The binder covers a patch of a bacterial nucleotidyltransferase domain-containing protein that is made mostly of loops. One loop presents arginine, proline, serines and aspartate. Another leads from the acidic end of a helix into a run of leucine, proline, tyrosine and phenylalanine, and a helix near the N-terminus borders the patch.

Target sequence: MIGLSQKELEILKEVFKKFDNIKEVILFGSRALGKHRPSSDIDLAIKGNVDINTLSKLKFTLEEDTNLPYFFDVVIYDNLDNLELKKHIDEFGKRIL

The starting design is a helical minibinder of 92 residues: SEAEKAYRKAYEEGKDFDSAEEFRALMKEKFPKPMEEVEKEAEAIVKKKGLSREEKAEALQDLKKRARESGVRYLFYALAIANPEVHDILVQ

Computed backbone of the complex, before any changes:
């Protein structure tokens, strides 16, 4: 379980759909591992024709233009230099878009 | 602000609690006055007579925005995560 209700997940998906250039969104981190706490951040990796502007707009929308009471940590998968993080996302990530 | 930095630090430390209510109680113990203010405002919204559930949700979303602007967002999130009535109305 990732610690988000079906309604909360629907809210996330509606936000992602506003970004034509985002092709995949992968939840990772503690929520993907089932090791999260109620207040854990929502860690997201995005793939597609995306850049830092897309990341900034997505994070702002998620945190400011939804009624979700969570902080988000958003990364661009293809820009990651941390091989350990990439392996984590590949192995344990849960695709939500 | 220095107050917001303190709230953030406590919020990050509170991620070690398995129970959302224990986390909320810690935040209230550390920051009783600002936590009380956030809780009173949220309670006033959820208990207000004459508001539909949708109107209460809109008011809670506005409170979330104001909490960010006032630097108490970490306190509001601790409340919202731990209080089922606030949470369910907010994210409906």
């Amino acid at each position: 379980m990732i610690g988000l209700s079906q309604k909360e997940l629907e809210i996330l998906k509606e936000v992602f759909k506003k970004f034509d250039n985002i092709k995949e969104v992968i939840l990772f981190g503690s929520r993907a591992l089932g090791k999260h706490r109620p207040s854990s951040d929502i860690d997201l990796a995005i793939k597609g024709n995306v850049d830092i502007n897309t990341l900034s707009k997505l994070k702002f929308t998620l945190e400011e233009d939804t009624n979700l009471p969570y902080f988000f940590d958003v990364v661009i998968y293809d820009n990651l230099d941390n091989l350990e993080l990439k392996k984590h996302i590949d192995e344990f990530g849960k695709r939500i878009l | 602000s220095e107050a917001e930095k303190a709230y953030r630090k406590a919020y990050e430390e509170g991620k070690d609690f398995d129970s959302a209510e224990e986390f909320r109680a810690l935040m209230k113990e550390k920051f009783p006055k600002p936590m009380e203010e956030v809780e009173k405002e949220a309670e006033a919204i959820v208990k207000k007579k004459g508001l539909s559930r949708e109107e209460k949700a809109e008011a809670l979303q506005d409170l979330k925005k104001r909490a960010r602007e006032s630097g108490v967002r970490y306190l509001f999130y601790a409340l919202a995560i731990a209080n089922p009535e606030v949470h369910d109305i907010l994210v409906q």

All structures and binding effects here are model predictions, so experiments might show something different. Each step makes a swap in the template, the best binder design so far.

## Step 1: Lys64→Arg

Can arginine stand in for Lys64 in the binder's fourth helix?

The predicted effect is negative, and lysine stays. It hydrogen-bonds to the backbone of target Glu63, Thr66 and Leu68, whereas the arginine variant cannot be placed reliably. A compact ammonium group may fit among those carbonyls better than a broad guanidinium.

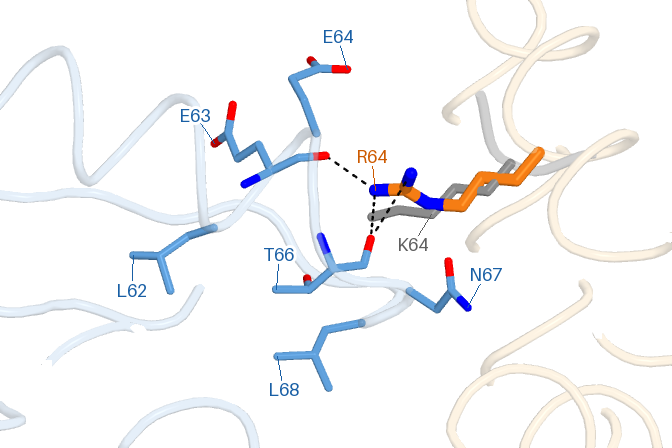
Lys64→Arg, with the old side chain gray, the new one orange and target residues, including Glu63, Thr66 and Leu68, blue. The close-ups each come from a single predicted structure, whose polar contacts are dashed; some don't hold up in repeat predictions, and the text doesn't count them.

## Step 2: Leu90→Val

What happens when Leu90, in the binder's sixth helix, is shortened to valine?

The modelled interaction gets weaker, so the swap is dropped. Leu90 rests against target Asn67 and Pro69, and its backbone hydrogen-bonds to Asn67. Valine may lack the reach for that packing, though the variant's position is too uncertain to tell.

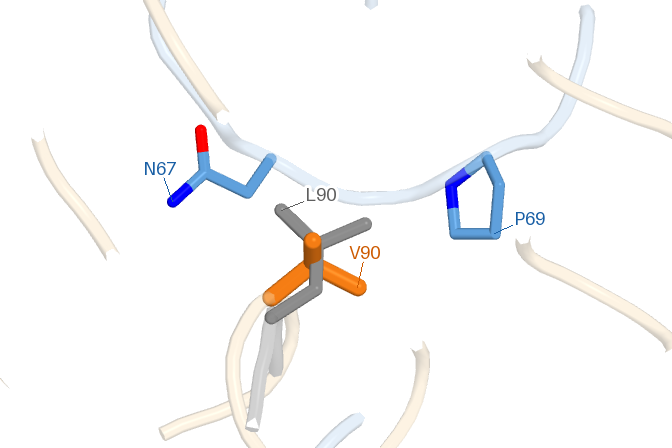
Leu90→Val beside target Asn67 and Pro69.

## Step 3: Tyr77→Trp

How does the binder's fifth helix take a larger ring, tryptophan, in place of Tyr77?

The swap is predicted to be very harmful and is not kept. Tyrosine lies against target Pro69, Tyr70 and Phe71. No dependable arrangement emerges with tryptophan, whose bulk may be hard to accommodate there.

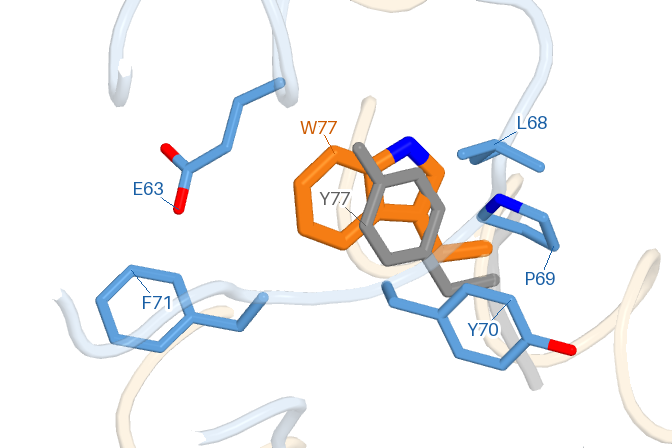
Tyr77→Trp with target Pro69, Tyr70 and Phe71.

## Step 4: Tyr11→Glu

What does glutamate do in place of Tyr11 in the binder's first helix?

It is expected to reduce affinity sharply, and tyrosine remains. Tyr11 leans on target Ser39 and Phe71 and hydrogen-bonds to the Ser39 backbone. The variant has no trustworthy placement, but losing the ring and bringing an acid near target Asp41 are both plausible costs.

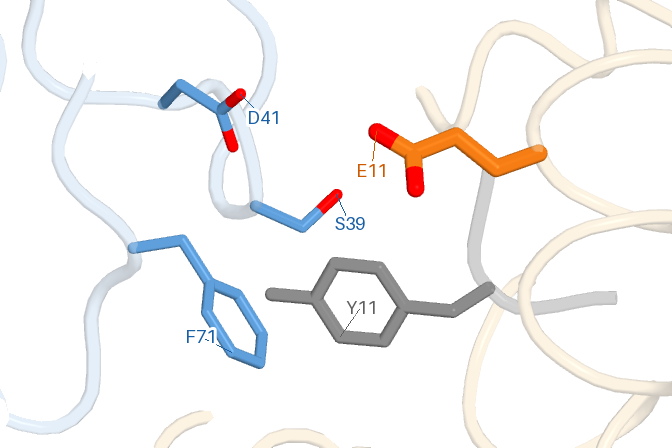
Tyr11→Glu, laid onto the earlier design's pose, with target Ser39, Asp41 and Phe71.

## Step 5: Asp18→Met

What follows when Asp18, in a binder loop, becomes an uncharged methionine?

The modelled interaction gets much stronger, and this design becomes the template. Aspartate's salt bridge with target Arg37 disappears, and methionine only grazes Arg37 and Pro38. Binder Asp16 trades its backbone hydrogen bond to target Arg37 for a hydrogen bond to Ser40. Binder Ile81 gains packing on target Pro69, while binder Gln92 loses its backbone bond to target Lys7. Methionine's own contacts do not explain the gain; perhaps the loop settles more favorably.

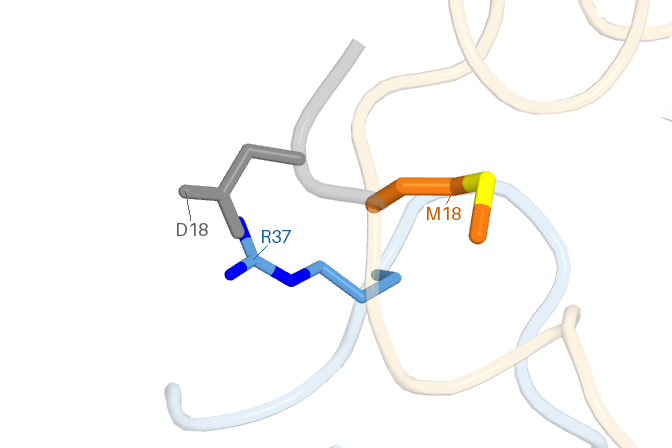
Asp18→Met next to target Arg37.

## Step 6: Gln61→Lys

With Met18 in place, how does lysine fare at Gln61 in the binder's fourth helix?

The predicted effect is positive, and Lys61 joins the template. Glutamine hydrogen-bonds to target Asn67 and the Thr66 backbone. Lysine bonds to the target's Asp65 backbone instead, while preserving the packing on Asn67. Its charge probably suits this acidic stretch.

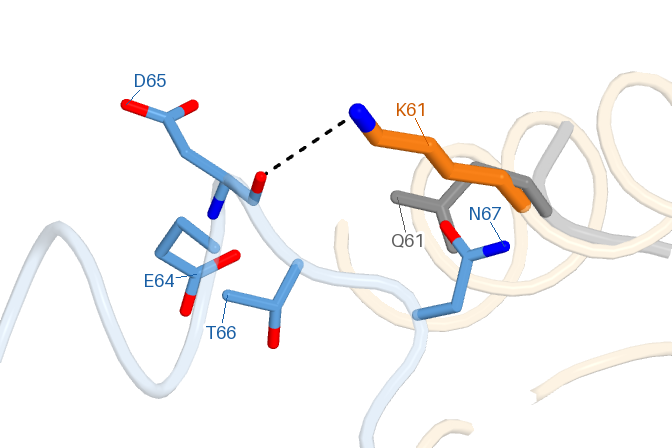
Gln61→Lys with target Asp65, Thr66 and Asn67.

## Step 7: Lys64→Arg

How does Lys64→Arg play out in a binder that now carries Asp18→Met/Gln61→Lys?

The variant is expected to be a weaker binder and is set aside. Arginine keeps the hydrogen bonds to the target backbone at Glu63, Thr66 and Leu68 and adds contact with Asn67. Meanwhile, binder His87 meets target Pro69 and binder Leu90 leaves it. The larger group may disturb neighboring packing.

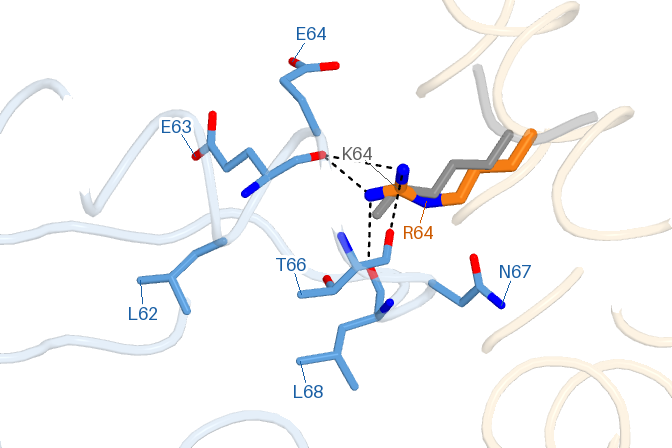
Lys64→Arg among target Glu63, Thr66, Asn67 and Leu68.

## Step 8: Tyr77→Lys

What if binder Tyr77 becomes a flexible, charged lysine?

The predicted effect is strongly negative, leaving the template unchanged. Tyrosine covers target Pro69, Tyr70 and Phe71, while the lysine variant finds no convincing position. Burying a charge against these largely nonpolar rings is likely to be costly.

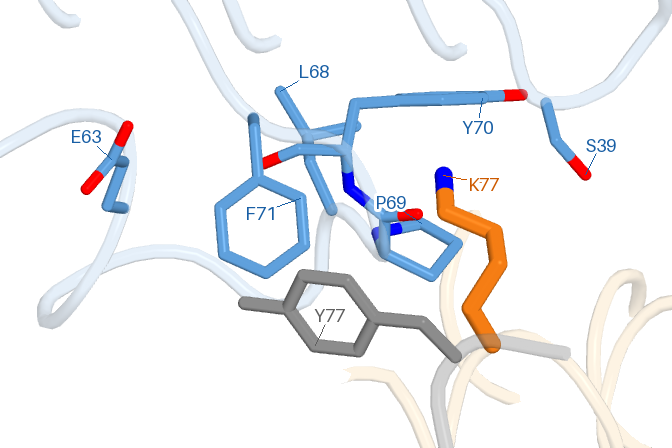
Tyr77→Lys, superimposed on the earlier design's pose, near target Pro69, Tyr70 and Phe71.

## Step 9: Leu90→Tyr

Does an aromatic tyrosine suit the place of binder Leu90?

This swap is expected to reduce affinity greatly, so leucine stays. Its fit against target Asn67 and Pro69 gives way to an uncertain complex. Since both smaller valine and larger tyrosine lose ground, the site seems to select for leucine's shape.

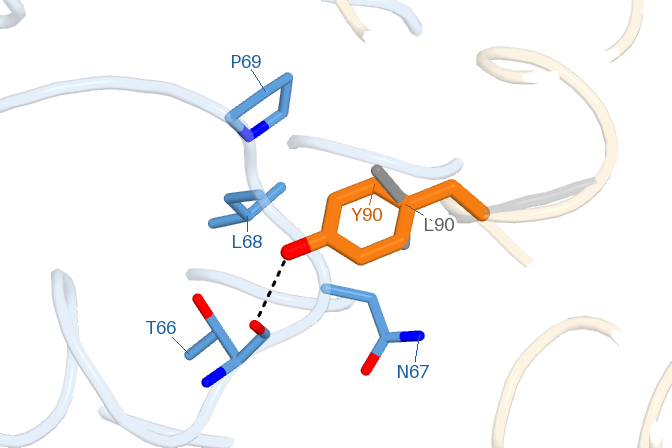
Leu90→Tyr alongside target Asn67, Leu68 and Pro69.

## Step 10: Val91→Leu

What comes of lengthening Val91 to leucine in the binder's sixth helix?

The swap is predicted to be harmful and is discarded. In the template, valine touches target Glu8, and leucine reaches Asn67 and Leu68 as well. These contacts do not explain the loss, but they show that touching more residues need not help.

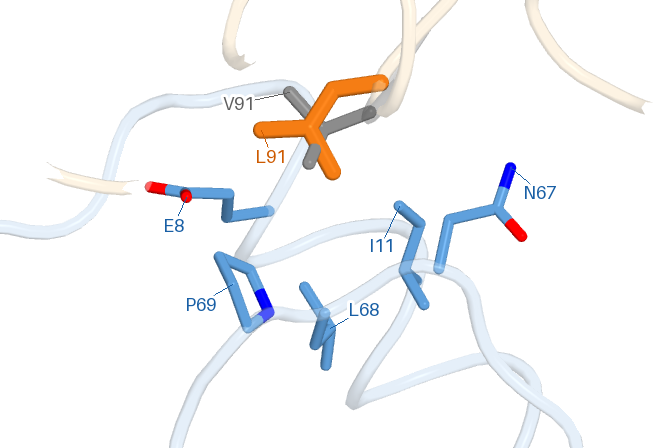
Val91→Leu with target Glu8, Asn67 and Leu68.

## Step 11: Tyr77→Gly

What happens if glycine replaces binder Tyr77, removing the side chain altogether?

The modelled interaction gets weaker, and the template stands. Where tyrosine spans target Pro69, Tyr70 and Phe71, glycine only brushes Pro69, and binder Leu90 loses its packing on that proline. The loss is smaller than with tryptophan or lysine, suggesting that a gap costs less than an ill-fitting group.

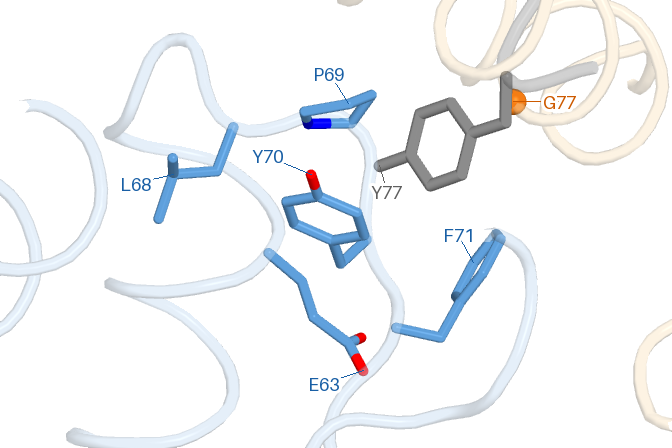
Tyr77→Gly facing target Pro69, Tyr70 and Phe71.

## Step 12: Arg68→Asn

Can neutral asparagine take over from Arg68 in the binder's fourth helix?

The swap is predicted to be harmless, but offers no clear gain and is not carried forward. Arginine lies against target Glu64 and forms a salt bridge with it, while asparagine makes a hydrogen bond. A neutral polar partner appears sufficient, perhaps because binder Arg73 also pairs with that glutamate.

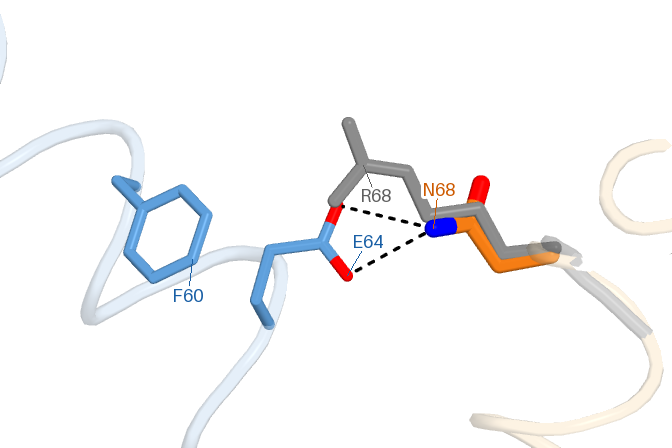
Arg68→Asn near target Phe60 and Glu64.

## Step 13: Tyr77→Phe

What is the effect of removing just the hydroxyl of binder Tyr77, leaving phenylalanine?

The result is expected to be a far weaker binder and is not adopted. Its placement is unreliable, and tyrosine's packing on target Pro69, Tyr70 and Phe71 does not reveal why the hydroxyl matters. A wholly nonpolar ring may sit poorly beside the target's backbone.

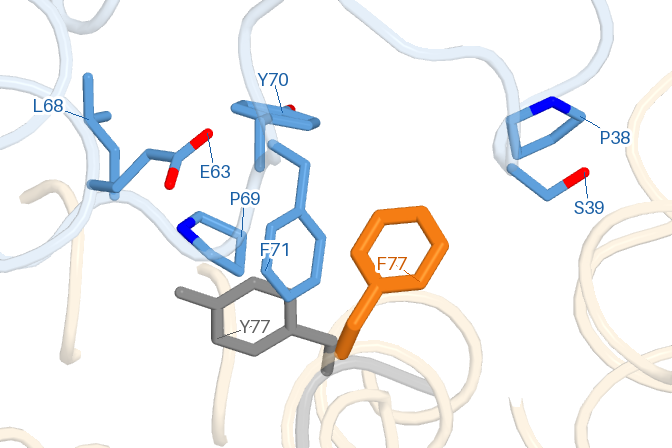
Tyr77→Phe with target Ser39, Pro69, Tyr70 and Phe71.

## Step 14: Tyr77→Asn

How does a small, polar asparagine compare with binder Tyr77?

It is expected to enhance affinity, and Asn77 enters the template. Asparagine gives up contact with target Tyr70, retains Pro69 and Phe71, and adds a hydrogen bond to the Pro69 backbone. Binder Lys15 also gains packing on target Asp41. Taken together, the swaps here suggest a preference for a neutral polar side chain that fills some space without tryptophan's bulk.

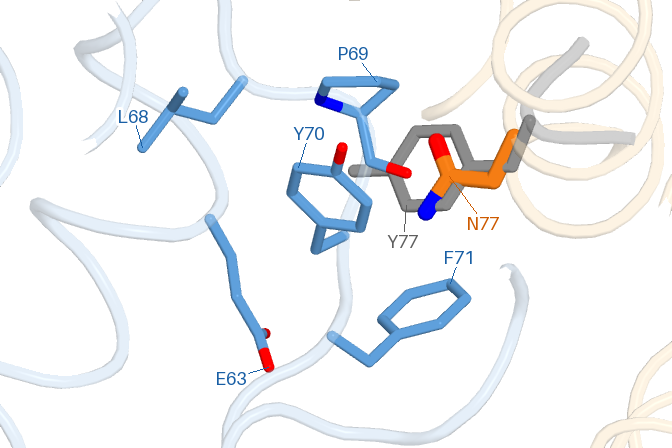
Tyr77→Asn beside target Pro69, Tyr70 and Phe71.

## Step 15: Ile81→Trp

One turn along the binder's fifth helix, what does tryptophan do in place of Ile81?

The modelled interaction gets much weaker, so isoleucine is retained. Ile81 bridges the target's loops through Pro38, Ser39, Pro69 and Tyr70. Tryptophan keeps only Ser39 and Pro69, and hydrogen-bonds to the Pro69 backbone as binder Asn77 loses that bond. Binder His87 also loses its bond to target Tyr70. New contacts from binder Lys15 to target Ser39 and binder Lys61 to target Asp65 apparently cannot offset the disruption.

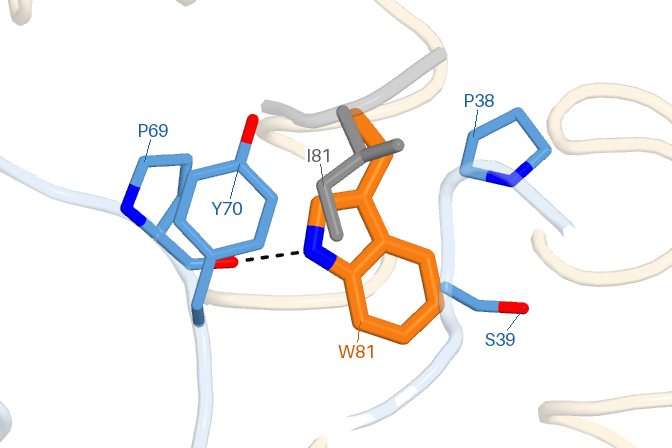
Ile81→Trp with target Pro38, Ser39, Pro69 and Tyr70.

## Step 16: Phe17→Val

Does it matter if Phe17, in a binder loop, shrinks to valine?

The predicted effect is neutral, and the template keeps phenylalanine. Either side chain only skims target Arg37, which probably explains the tolerance. Binder His87 gains contact with target Pro69 without evident benefit.

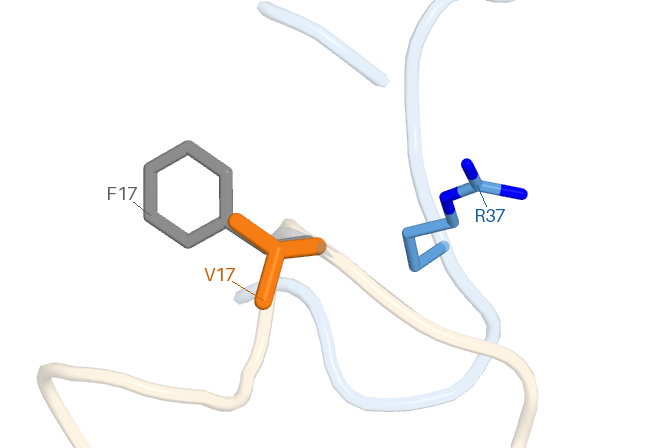
Phe17→Val near target Arg37.

## Step 17: Arg73→Gly

What results from replacing Arg73 with glycine in the binder's fifth helix?

The swap is predicted to be very harmful, and arginine stays. Arg73 forms a salt bridge with target Glu64, hydrogen-bonds to the Glu63 backbone and lies against Phe71. Glycine retains only a faint touch on Phe71 and may also loosen the helix.

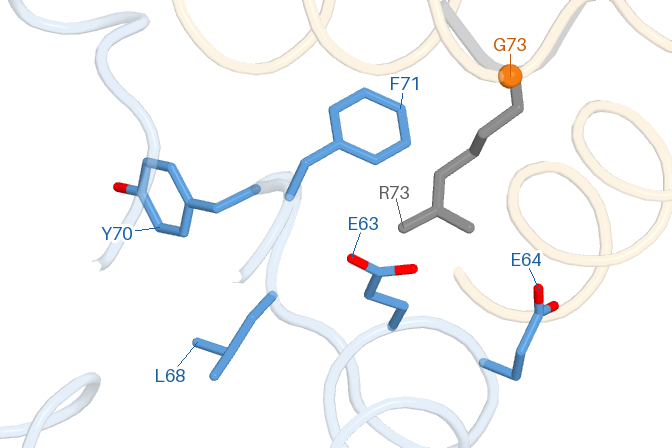
Arg73→Gly with target Glu63, Glu64 and Phe71.

## What this target wants

The best design carries Asp18→Met/Gln61→Lys/Tyr77→Asn and is expected to be a far stronger binder than the starting one.

Its sequence: SEAEKAYRKAYEEGKDFMSAEEFRALMKEKFPKPMEEVEKEAEAIVKKKGLSREEKAEALKDLKKRARESGVRYLFNALAIANPEVHDILVQ

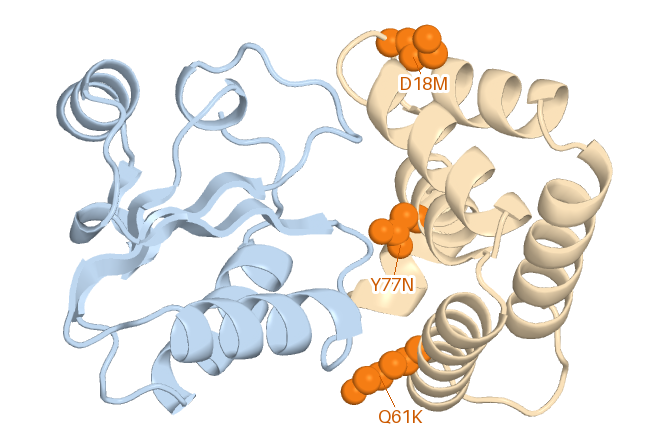
The whole final complex, with the target pale blue, the binder pale orange and the side chains of Asp18→Met/Gln61→Lys/Tyr77→Asn as orange spheres.

The predictions favor positive side chains along the target's stretch from Glu63 to Leu68: lysine at binder position 61, lysine rather than arginine at 64, and arginine at 73. In the final model, Lys61 rests on target Thr66 and Asn67 without its bond to Asp65, so its charge may matter more than that bond. Binder position 68 tolerates a neutral amide.

Around target Ser39, Pro69 and Phe71, they favor a close fit from binder Tyr11, Ile81 and Leu90, with Val91 alongside and a small hydrogen-bond donor, asparagine, at 77. In the binder loop near target Arg37, methionine is preferred to aspartate at 18 despite the lost salt bridge, while 17 accepts phenylalanine or valine.

The predictions argue against large aromatics at binder positions 81 and 90, valine at 90, leucine at 91, glutamate at 11 and glycine at 73. At 77, they disfavor tryptophan, phenylalanine, lysine and, less severely, glycine.